# Reading a helical sigma-factor surface with a nanobody

The target is an RNA polymerase sigma factor 70 region 4 type 2 domain-containing protein from Paracoccus. Proteins of this family help RNA polymerase recognize promoters. The binder is a nanobody, a single antibody domain that reaches its target mainly through three loops, CDR1, CDR2 and CDR3.

Target sequence: MDQGGAKLQDDLGKVRTFARLICVDDESAAALLERALKEAIQLAEQGMVIDVAVRMLALMCSDPSLQAPKIVAFEPAARHGHDALVAGIRALPLPQRRALVLLDVLRLSPHDAMRVLNLDRRLLESRRDAARVMLRKMLGR

Starting nanobody sequence: QVQLQESGGGLVQAGGSLRLSCAASGSTSSIISMGWYRQAPGKQREFVAISLGSVTDYAGSVKGRFTISRDNAKNTVYLQMNSLEPEDTAVYYCNVMTMYGDYWGQGTQVTVSA

Backbone model:
Amino acid sequence: MDQGGAKLQDDLGKVRTFARLICVDDESAAALLERALKEAIQLAEQGMVIDVAVRMLALMCSDPSLQAPKIVAFEPAARHGHDALVAGIRALPLPQRRALVLLDVLRLSPHDAMRVLNLDRRLLESRRDAARVMLRKMLGR
Amino acid sequence: QVQLQESGGGLVQAGGSLRLSCAASGSTSSIISMGWYRQAPGKQREFVAISLGSVTDYAGSVKGRFTISRDNAKNTVYLQMNSLEPEDTAVYYCNVMTMYGDYWGQGTQVTVSA
Repeated sequence: MDQGGAKLQDDLGKVRTFARLICVDDESAAALLERALKEAIQLAEQGMVIDVAVRMLALMCSDPSLQAPKIVAFEPAARHGHDALVAGIRALPLPQRRALVLLDVLRLSPHDAMRVLNLDRRLLESRRDAARVMLRKMLGR
Repeated sequence: QVQLQESGGGLVQAGGSLRLSCAASGSTSSIISMGWYRQAPGKQREFVAISLGSVTDYAGSVKGRFTISRDNAKNTVYLQMNSLEPEDTAVYYCNVMTMYGDYWGQGTQVTVSA
């Protein structure tokens, strides 16, 4: 199968998308991703990582920079289409935002999302469902 | 911005070896991964190998024959290709993923004669 390593490249694209949606701007996302990448590589070299992408997502979720997240207000009159969707996601409270992004945007399995967030399935799905409601309200959908 | 310069392609007989190089320059501090793809005439570009630091992965068709490696000080990725077969004939492209975008080299031709 000529697609053997294509999963890792696809997964790294998802990790990049996660960082962009969790952080307030691209500079913060780049810094977060760089820290998670360095640590995930070190753990993989020690044989402590089975799935590097899942490890990077988990490391980003536990990073100190996200312990006191800044609130980004949604500005509906200024945004439409794809930009409005991204702005709406970035305006979600962080616990709901992470669940929505992992499950609905990145399409991770519930099993992997539970591992990334260290949550049981019921709480994970509850947060994703709440995020969907909030987002629909923000976008008038 | 990242600029990529590939080298090392050429003509080789089946069973032979080649080593490709790809040097990245410019804004290299945000590199996530470096890798190799290939495209044979009339076919879609296909994945060959990827390096994420010391973590590597390969397409099934090249496992055991190809080795990707990286010199972080030079921001250079290599593809050591052993036991080459005529089916490996393609243009080989370097790929670099950064936080800000994906970058591709111009490609280097590898031709494996029977």

Residues are numbered sequentially along each chain, not by an antibody scheme. Every structure and outcome described here is computed, and none has been measured in a laboratory.

## The site

The nanobody sits against a mostly helical surface. Target residues Leu12, Leu33, Leu37 and Ile41 offer greasy contacts, Arg16 and Arg20 bring positive charge, and Glu45 brings negative charge. In the starting model, the binder's Ile32 in CDR1 and Leu52 in CDR2 cover greasy parts of this surface. In CDR3, Met99 lies against Arg16, Arg20, Ala29 and Ala30, while Asp102 forms a salt bridge with Arg16.

Each round tests one or two replacements on the baseline, which is the best design so far.

## Isoleucine 32 to leucine, with threonine 56 to isoleucine

This round changes isoleucine 32 to leucine in CDR1 and threonine 56 to isoleucine in CDR2. The pair scores below the baseline, which stays as it was. Ile32 rests on the target's Leu12, Arg16 and Leu33, whereas Thr56 has no steady contact. The model of the variant is too uncertain to show what replaces those contacts, and the two effects cannot be separated.

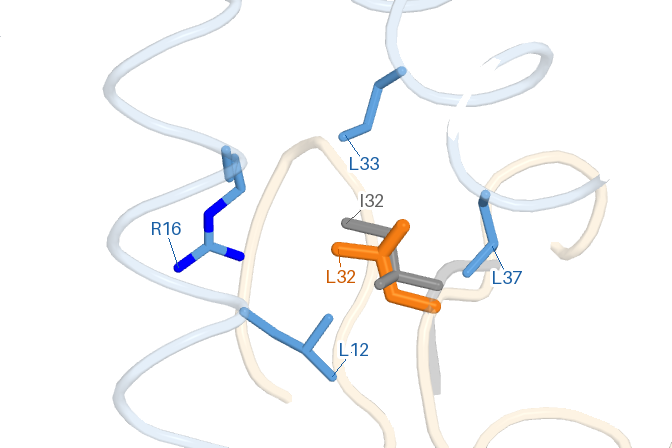
Isoleucine 32 to leucine, with the old side chain in gray, the new one in orange and target residues Leu12, Arg16, Leu33 and Leu37 in blue. These views use one predicted model apiece and draw its polar contacts as dashes; a bond that most other predictions lack is treated as absent in the text.

## Aspartate 102 to glutamate

Here aspartate 102 in CDR3 becomes glutamate. The variant is predicted to bind worse, so the baseline is kept. Asp102 pairs with the target's Arg16. Glutamate carries the same charge on a longer side chain, and that extra length may suit the spot less well, though no reliable pose is available to confirm it.

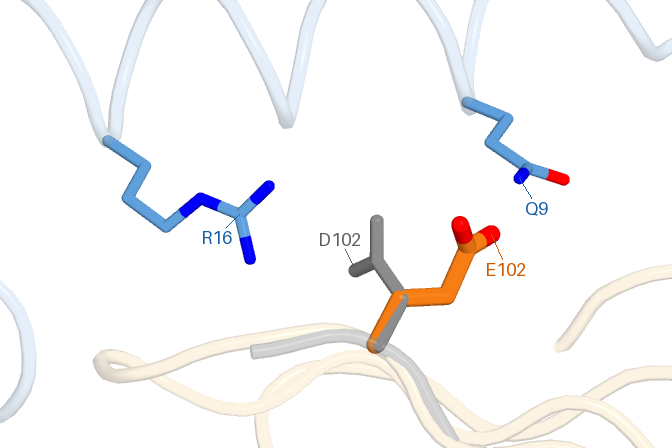
Aspartate 102 to glutamate, laid onto the earlier design's pose, with target residues Gln9 and Arg16.

## Tyrosine 100 to methionine

Tyrosine 100, also in CDR3, is replaced by methionine. This is expected to reduce affinity, and the replacement is dropped. Tyr100 makes only slight contact with the target's Arg20, Asp26 and Ala30. Methionine has neither the aromatic ring nor the hydroxyl, which may matter at this partly charged edge, but the variant's own contacts are unresolved.

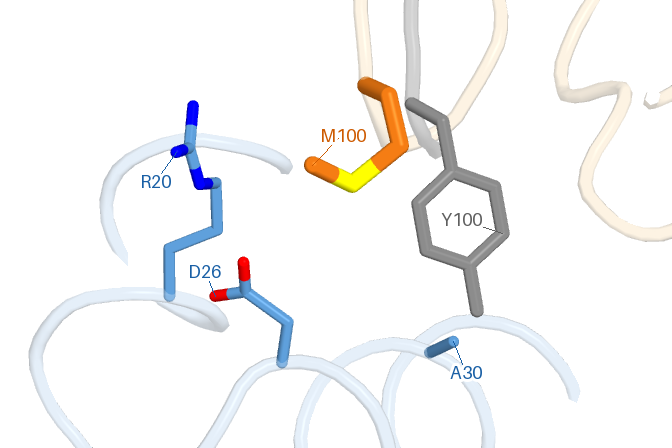
Tyrosine 100 to methionine, beside target residues Arg20, Asp26 and Ala30.

## Tyrosine 58 to glutamate

At the end of CDR2, tyrosine 58 becomes glutamate. The variant scores far below the baseline and is not carried forward. Tyr58 has no steady contact with the target, and the variant has no dependable pose, so the contacts do not explain so large a drop.

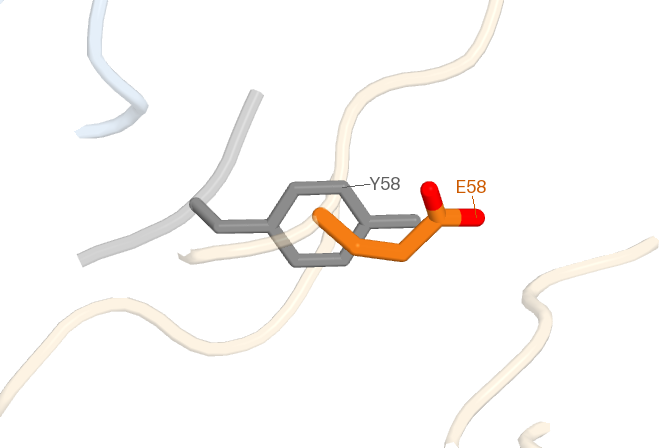
Tyrosine 58 to glutamate, with no target residue close enough to be drawn.

## Isoleucine 32 to leucine, with tyrosine 58 to leucine

Leucine returns at position 32, this time alongside tyrosine 58 to leucine. Together they are predicted to bind better than the baseline, and both are carried forward. Leu32 still rests on the target's Arg16 but loses steady contact with Leu12 and Leu33. Leu58 just reaches Asp2, and the binder's unchanged Leu52 gains contact with the target's Leu8. That added greasy contact may help, but the credit cannot be divided between the two replacements.

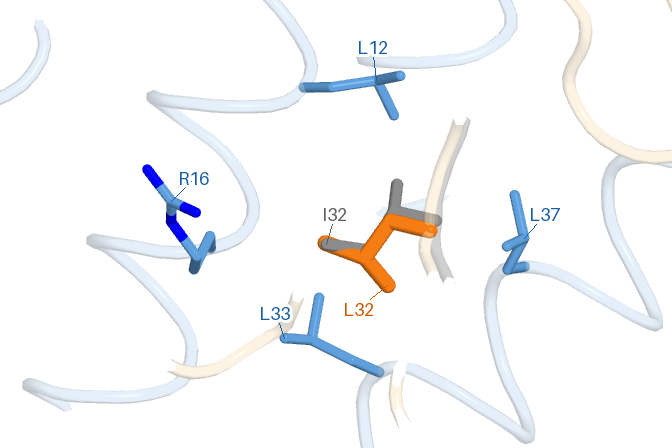
Isoleucine 32 to leucine, with target residues Leu12, Arg16, Leu33 and Leu37.

## Leucine 32 to arginine

The new leucine 32 is now replaced by arginine. The result is a large predicted loss of binding, and leucine stays. Leu32 lies against the target's Arg16, so a second arginine here probably brings repulsion between like charges. The variant's pose is too uncertain to show where the new side chain goes.

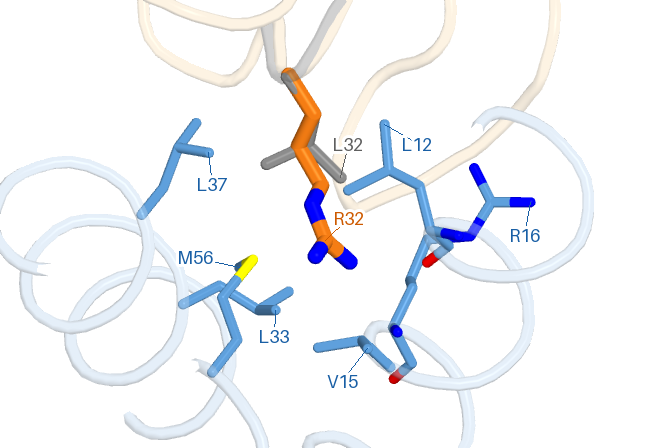
Leucine 32 to arginine, laid onto the earlier design's pose, with target residues Leu12, Val15, Arg16, Leu33, Leu37 and Met56.

## Glycine 53 to threonine

In CDR2, glycine 53 becomes threonine. The variant scores below the baseline, which is unchanged. Gly53 grazes the target's Ile41, while Thr53 grazes Glu34 instead. The whole pose shifts: Leu32 gains Ala30, Tyr37 trades Gln9 for Gly5, Phe47 trades Gly5 for Leu8, and Ile50 loses Gln9. With gains and losses so mixed, the contacts give no clear reason for the result.

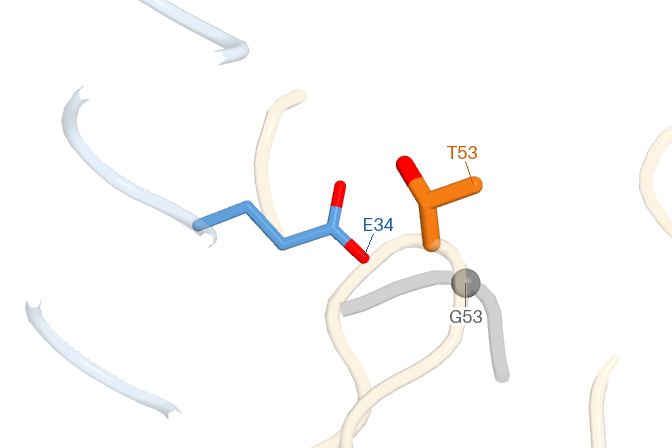
Glycine 53 to threonine, with the old binder laid onto the new pose and target residue Glu34 drawn.

## Leucine 52 to glutamate, with valine 55 to glutamine

Two greasy CDR2 residues turn polar here: leucine 52 to glutamate and valine 55 to glutamine. The pair is predicted to bind far worse, so neither is kept. Leu52 lies on the target's Leu8, Leu12 and Leu37, and Val55 on Ile41. Putting a charged and a polar side chain against such greasy neighbors is a likely cause, although the variant's pose is unreliable and the two shares are unknown.

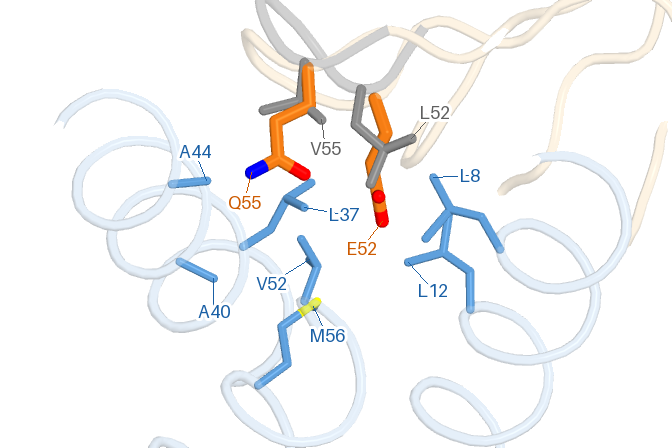
Leucine 52 to glutamate and valine 55 to glutamine, laid onto the earlier design's pose, with target residues Leu8, Leu12, Leu37, Ala40, Ala44, Val52 and Met56.

## Leucine 52 to valine, with threonine 56 to glutamate

This round keeps position 52 greasy with leucine 52 to valine, and adds threonine 56 to glutamate. The combination is expected to reduce affinity, and the baseline stands. Val52 touches the target's Leu37, Lys38 and Ile41 but no longer Leu8 or Leu12, and Glu56 only brushes Ile41 and Glu45. The pose also shifts, costing Tyr37 its hydrogen bond to Gln9. Valine's smaller side chain may cover less of the greasy surface, but Glu56 could share the blame.

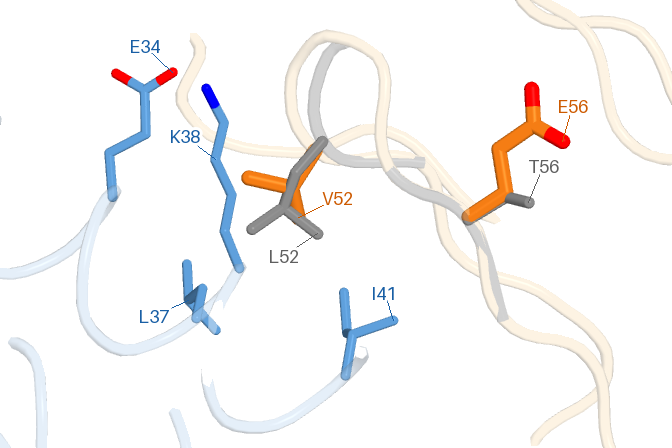
Leucine 52 to valine and threonine 56 to glutamate, with the old binder laid onto the new pose and target residues Glu34, Leu37, Lys38 and Ile41.

## Glycine 53 to arginine, with methionine 99 to phenylalanine

One replacement falls in CDR2, glycine 53 to arginine, and one in CDR3, methionine 99 to phenylalanine. The pair scores above the baseline and is carried forward. Arg53 forms a salt bridge with the target's Glu34 and lies on Leu37 and Ile41, where glycine made only slight contact. Phe99 keeps Met99's neighbors Arg20, Ala29, Ala30 and Leu33, and adds Arg16 and Asp26. Gly101 loses a backbone hydrogen bond to Arg16. Opposite charge at 53 and a broad aromatic ring at 99 both plausibly help, but they are not tested apart.

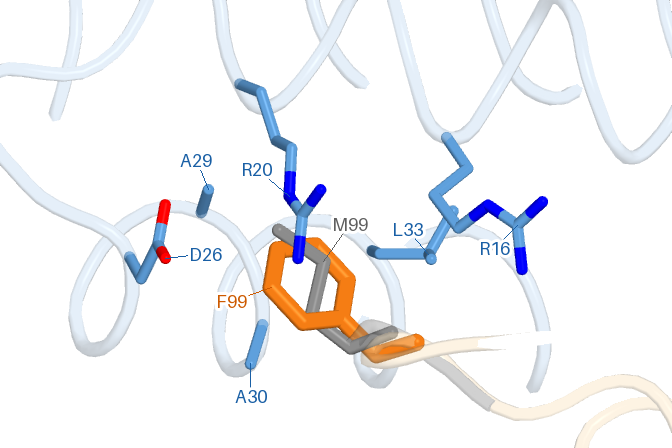
Methionine 99 to phenylalanine, with target residues Arg16, Arg20, Asp26, Ala29, Ala30 and Leu33.

## Phenylalanine 99 to tyrosine, with tyrosine 100 to histidine

Two neighbors in CDR3 change: phenylalanine 99 to tyrosine and tyrosine 100 to histidine. Predicted binding falls sharply, and both are dropped. Tyr99 keeps the target's Ala30 and Leu33 and gains Glu34, but loses Arg16, Arg20, Asp26 and Ala29. The backbone hydrogen bond to Arg20 moves from residue 99 to His100, and Arg53 loses its salt bridge with Glu34. The lost contacts fit the drop, without showing which replacement causes it.

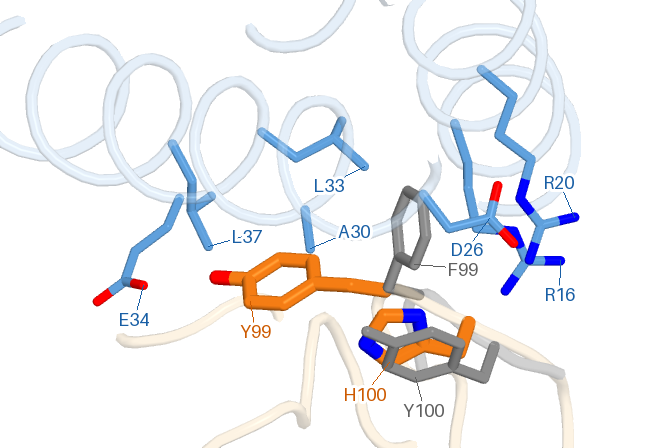
Phenylalanine 99 to tyrosine and tyrosine 100 to histidine, with target residues Arg16, Arg20, Asp26, Ala30, Leu33, Glu34 and Leu37.

## Leucine 52 to phenylalanine

Leucine 52 is tested alone, as phenylalanine. The variant scores far below the baseline, so leucine remains. Phe52 still lies on the target's Leu12, Leu37 and Ile41 but loses Leu8. Nearby, Arg53 loses Leu37, Val55 loses Ile41, and Phe99 loses Arg16. The larger ring may be too bulky for this spot and disturb its neighbors.

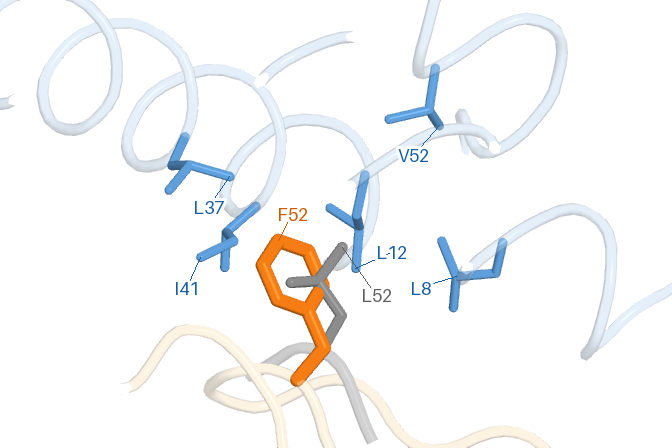
Leucine 52 to phenylalanine, with target residues Leu8, Leu12, Leu37, Ile41 and Val52.

## Serine 54 to proline, with glycine 101 to leucine

Serine 54 in CDR2 becomes proline, and glycine 101 in CDR3 becomes leucine. Together they are predicted to bind much worse, and the baseline holds. Ser54 hydrogen-bonds to the target's Glu45, whereas Pro54 has no steady contact. Leu101 touches Arg16 as lightly as Gly101 did. Proline has no hydroxyl to replace serine's, a plausible part of the loss, though the leucine is not cleared.

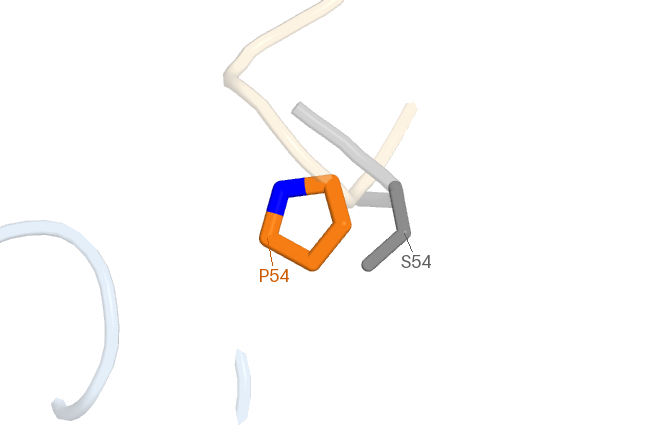
Serine 54 to proline, with the old binder laid onto the new pose and no target residue close enough to be drawn.

## Phenylalanine 99 to arginine, with aspartate 102 to asparagine

Both of these replacements alter charge in CDR3: phenylalanine 99 to arginine and aspartate 102 to asparagine. A large drop in predicted affinity follows, and neither is kept. Phe99 sits beside the target's Arg16 and Arg20, and Asp102 pairs with Arg16. Adding positive charge while removing negative charge probably works against these arginines, but no trustworthy pose shows the new arrangement.

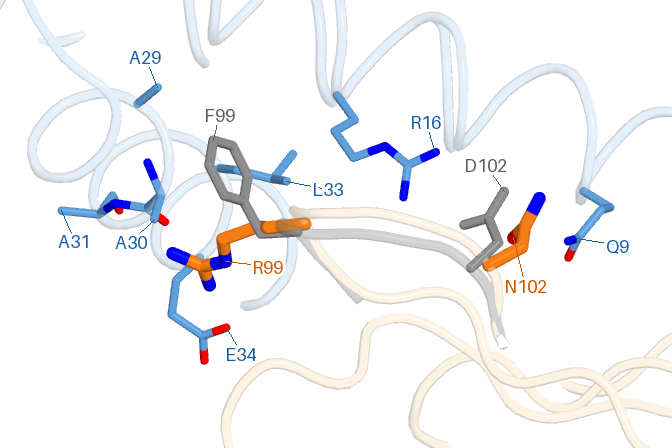
Phenylalanine 99 to arginine and aspartate 102 to asparagine, laid onto the earlier design's pose, with target residues Gln9, Arg16, Ala29, Ala30, Ala31, Leu33 and Glu34.

## Threonine 98 to isoleucine

Threonine 98 in CDR3 is replaced by isoleucine. The variant scores far below the baseline and goes no further. The backbone of residue 98 keeps its hydrogen bond to the target's Arg16, and Gly101's backbone gains one to the same residue, while Phe99's backbone loses its bond to Arg20. These modest changes do not fully account for so large a drop.

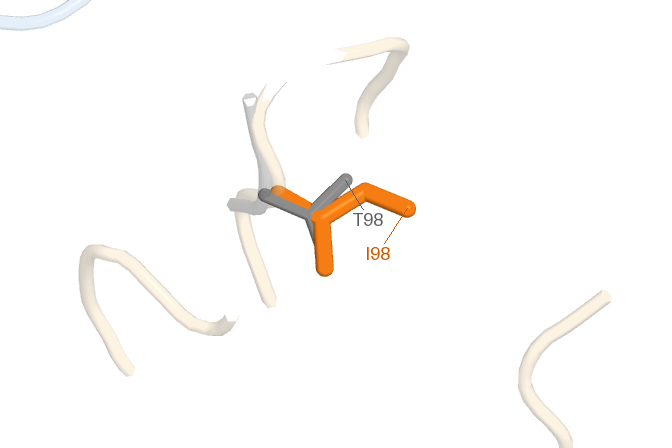
Threonine 98 to isoleucine, with no target residue close enough to be drawn.

## Aspartate 57 to phenylalanine

In CDR2, aspartate 57 becomes phenylalanine. It scores about level with the baseline, and aspartate is retained. Asp57 hydrogen-bonds to the backbone of the target's Gly5 but lies near the like-charged Asp2. Phe57 rests on Leu8 instead. Exchanging a polar contact for a greasy one may roughly balance out.

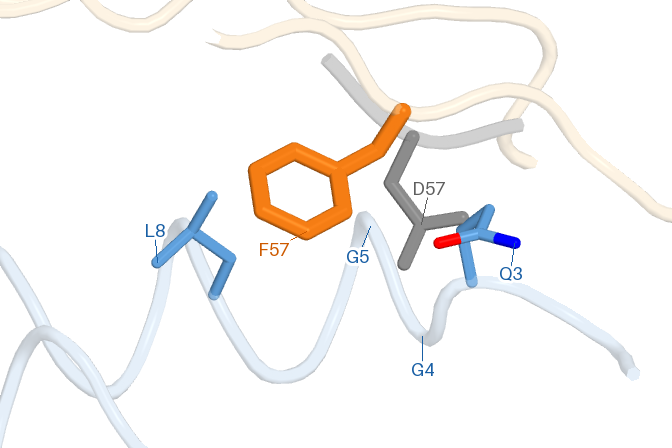
Aspartate 57 to phenylalanine, with target residues Gln3, Gly4, Gly5 and Leu8.

## Serine 33 to phenylalanine

In CDR1, serine 33 becomes phenylalanine. The variant is predicted to bind better than the baseline and replaces it. Ser33's hydrogen bond to the target's Gln9 gives way to contact between Phe33 and Leu12. The pose shifts, so Leu32 gains Arg16 and Ala30 and Tyr37 gains Gly5, while Phe47 loses Gly5 and Ala6 and Ile50 loses Leu8. A large aromatic side chain against a leucine is a plausible source of the gain.

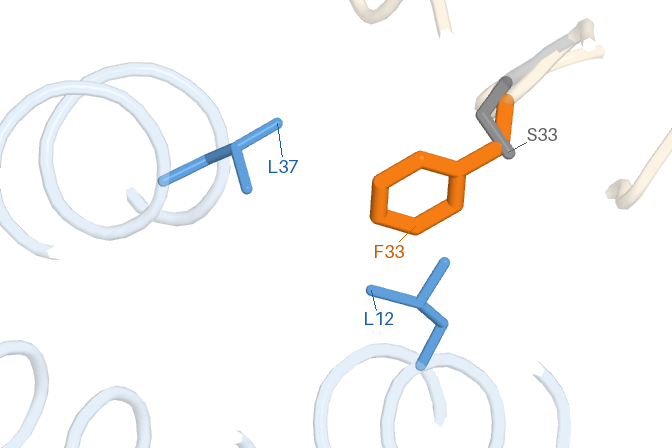
Serine 33 to phenylalanine, with the old binder laid onto the new pose and target residues Leu12 and Leu37.

## The final design

This last variant is the best overall, and it scores far above the start. It carries five replacements: leucine 32, phenylalanine 33, arginine 53, leucine 58 and phenylalanine 99.

Final nanobody sequence: QVQLQESGGGLVQAGGSLRLSCAASGSTSSILFMGWYRQAPGKQREFVAISLRSVTDLAGSVKGRFTISRDNAKNTVYLQMNSLEPEDTAVYYCNVMTFYGDYWGQGTQVTVSA

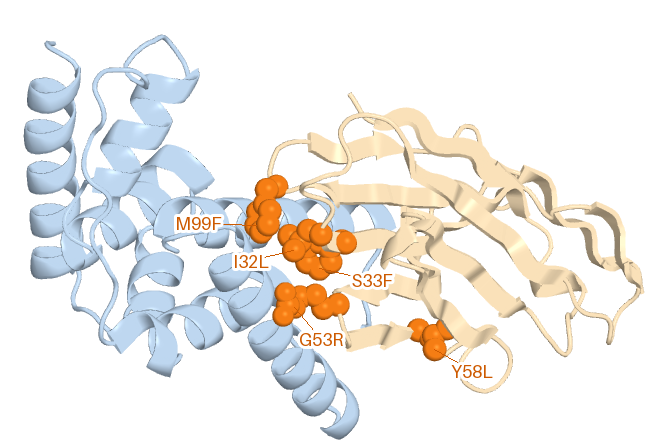
The whole final complex, with the target in pale blue, the binder in pale orange and the side chains that differ from the start as orange spheres.

## What this target wants from a binder

The predictions favor greasy side chains in CDR1. Leucine at 32 sits in the final model against the target's Arg16, Ala30 and Leu33, and phenylalanine at 33 covers Leu12. Arginine at 32 is best avoided. Leucine's advantage over isoleucine there is less certain, because it was only tried alongside other changes.

In CDR2, leucine is the favored residue at 52. Phenylalanine alone is much worse, and valine and glutamate also do worse, each with a partner. Arginine suits 53, where the final model pairs it with the target's Glu27 and Glu34, although its gain arrived together with phenylalanine 99. Threonine at 53 does worse. Serine at 54 is worth keeping for its hydrogen bonding to target glutamates, while position 57 appears tolerant. At 58, glutamate is strongly disfavored and leucine is acceptable, for reasons the contacts leave open.

In CDR3, a broad, greasy phenylalanine is the best choice seen at 99, beside the target's Arg20, Asp26, Ala29 and Ala30. Tyrosine and arginine fare much worse there, but always with a second change. Threonine 98, tyrosine 100 and aspartate 102 are best left alone, with aspartate's negative charge facing Arg16. Overall, the predictions favor greasy cover over the leucines, positive charge near the glutamates and negative charge near Arg16. They warn against positive charge beside the target's arginines and against charge or excess bulk at position 52.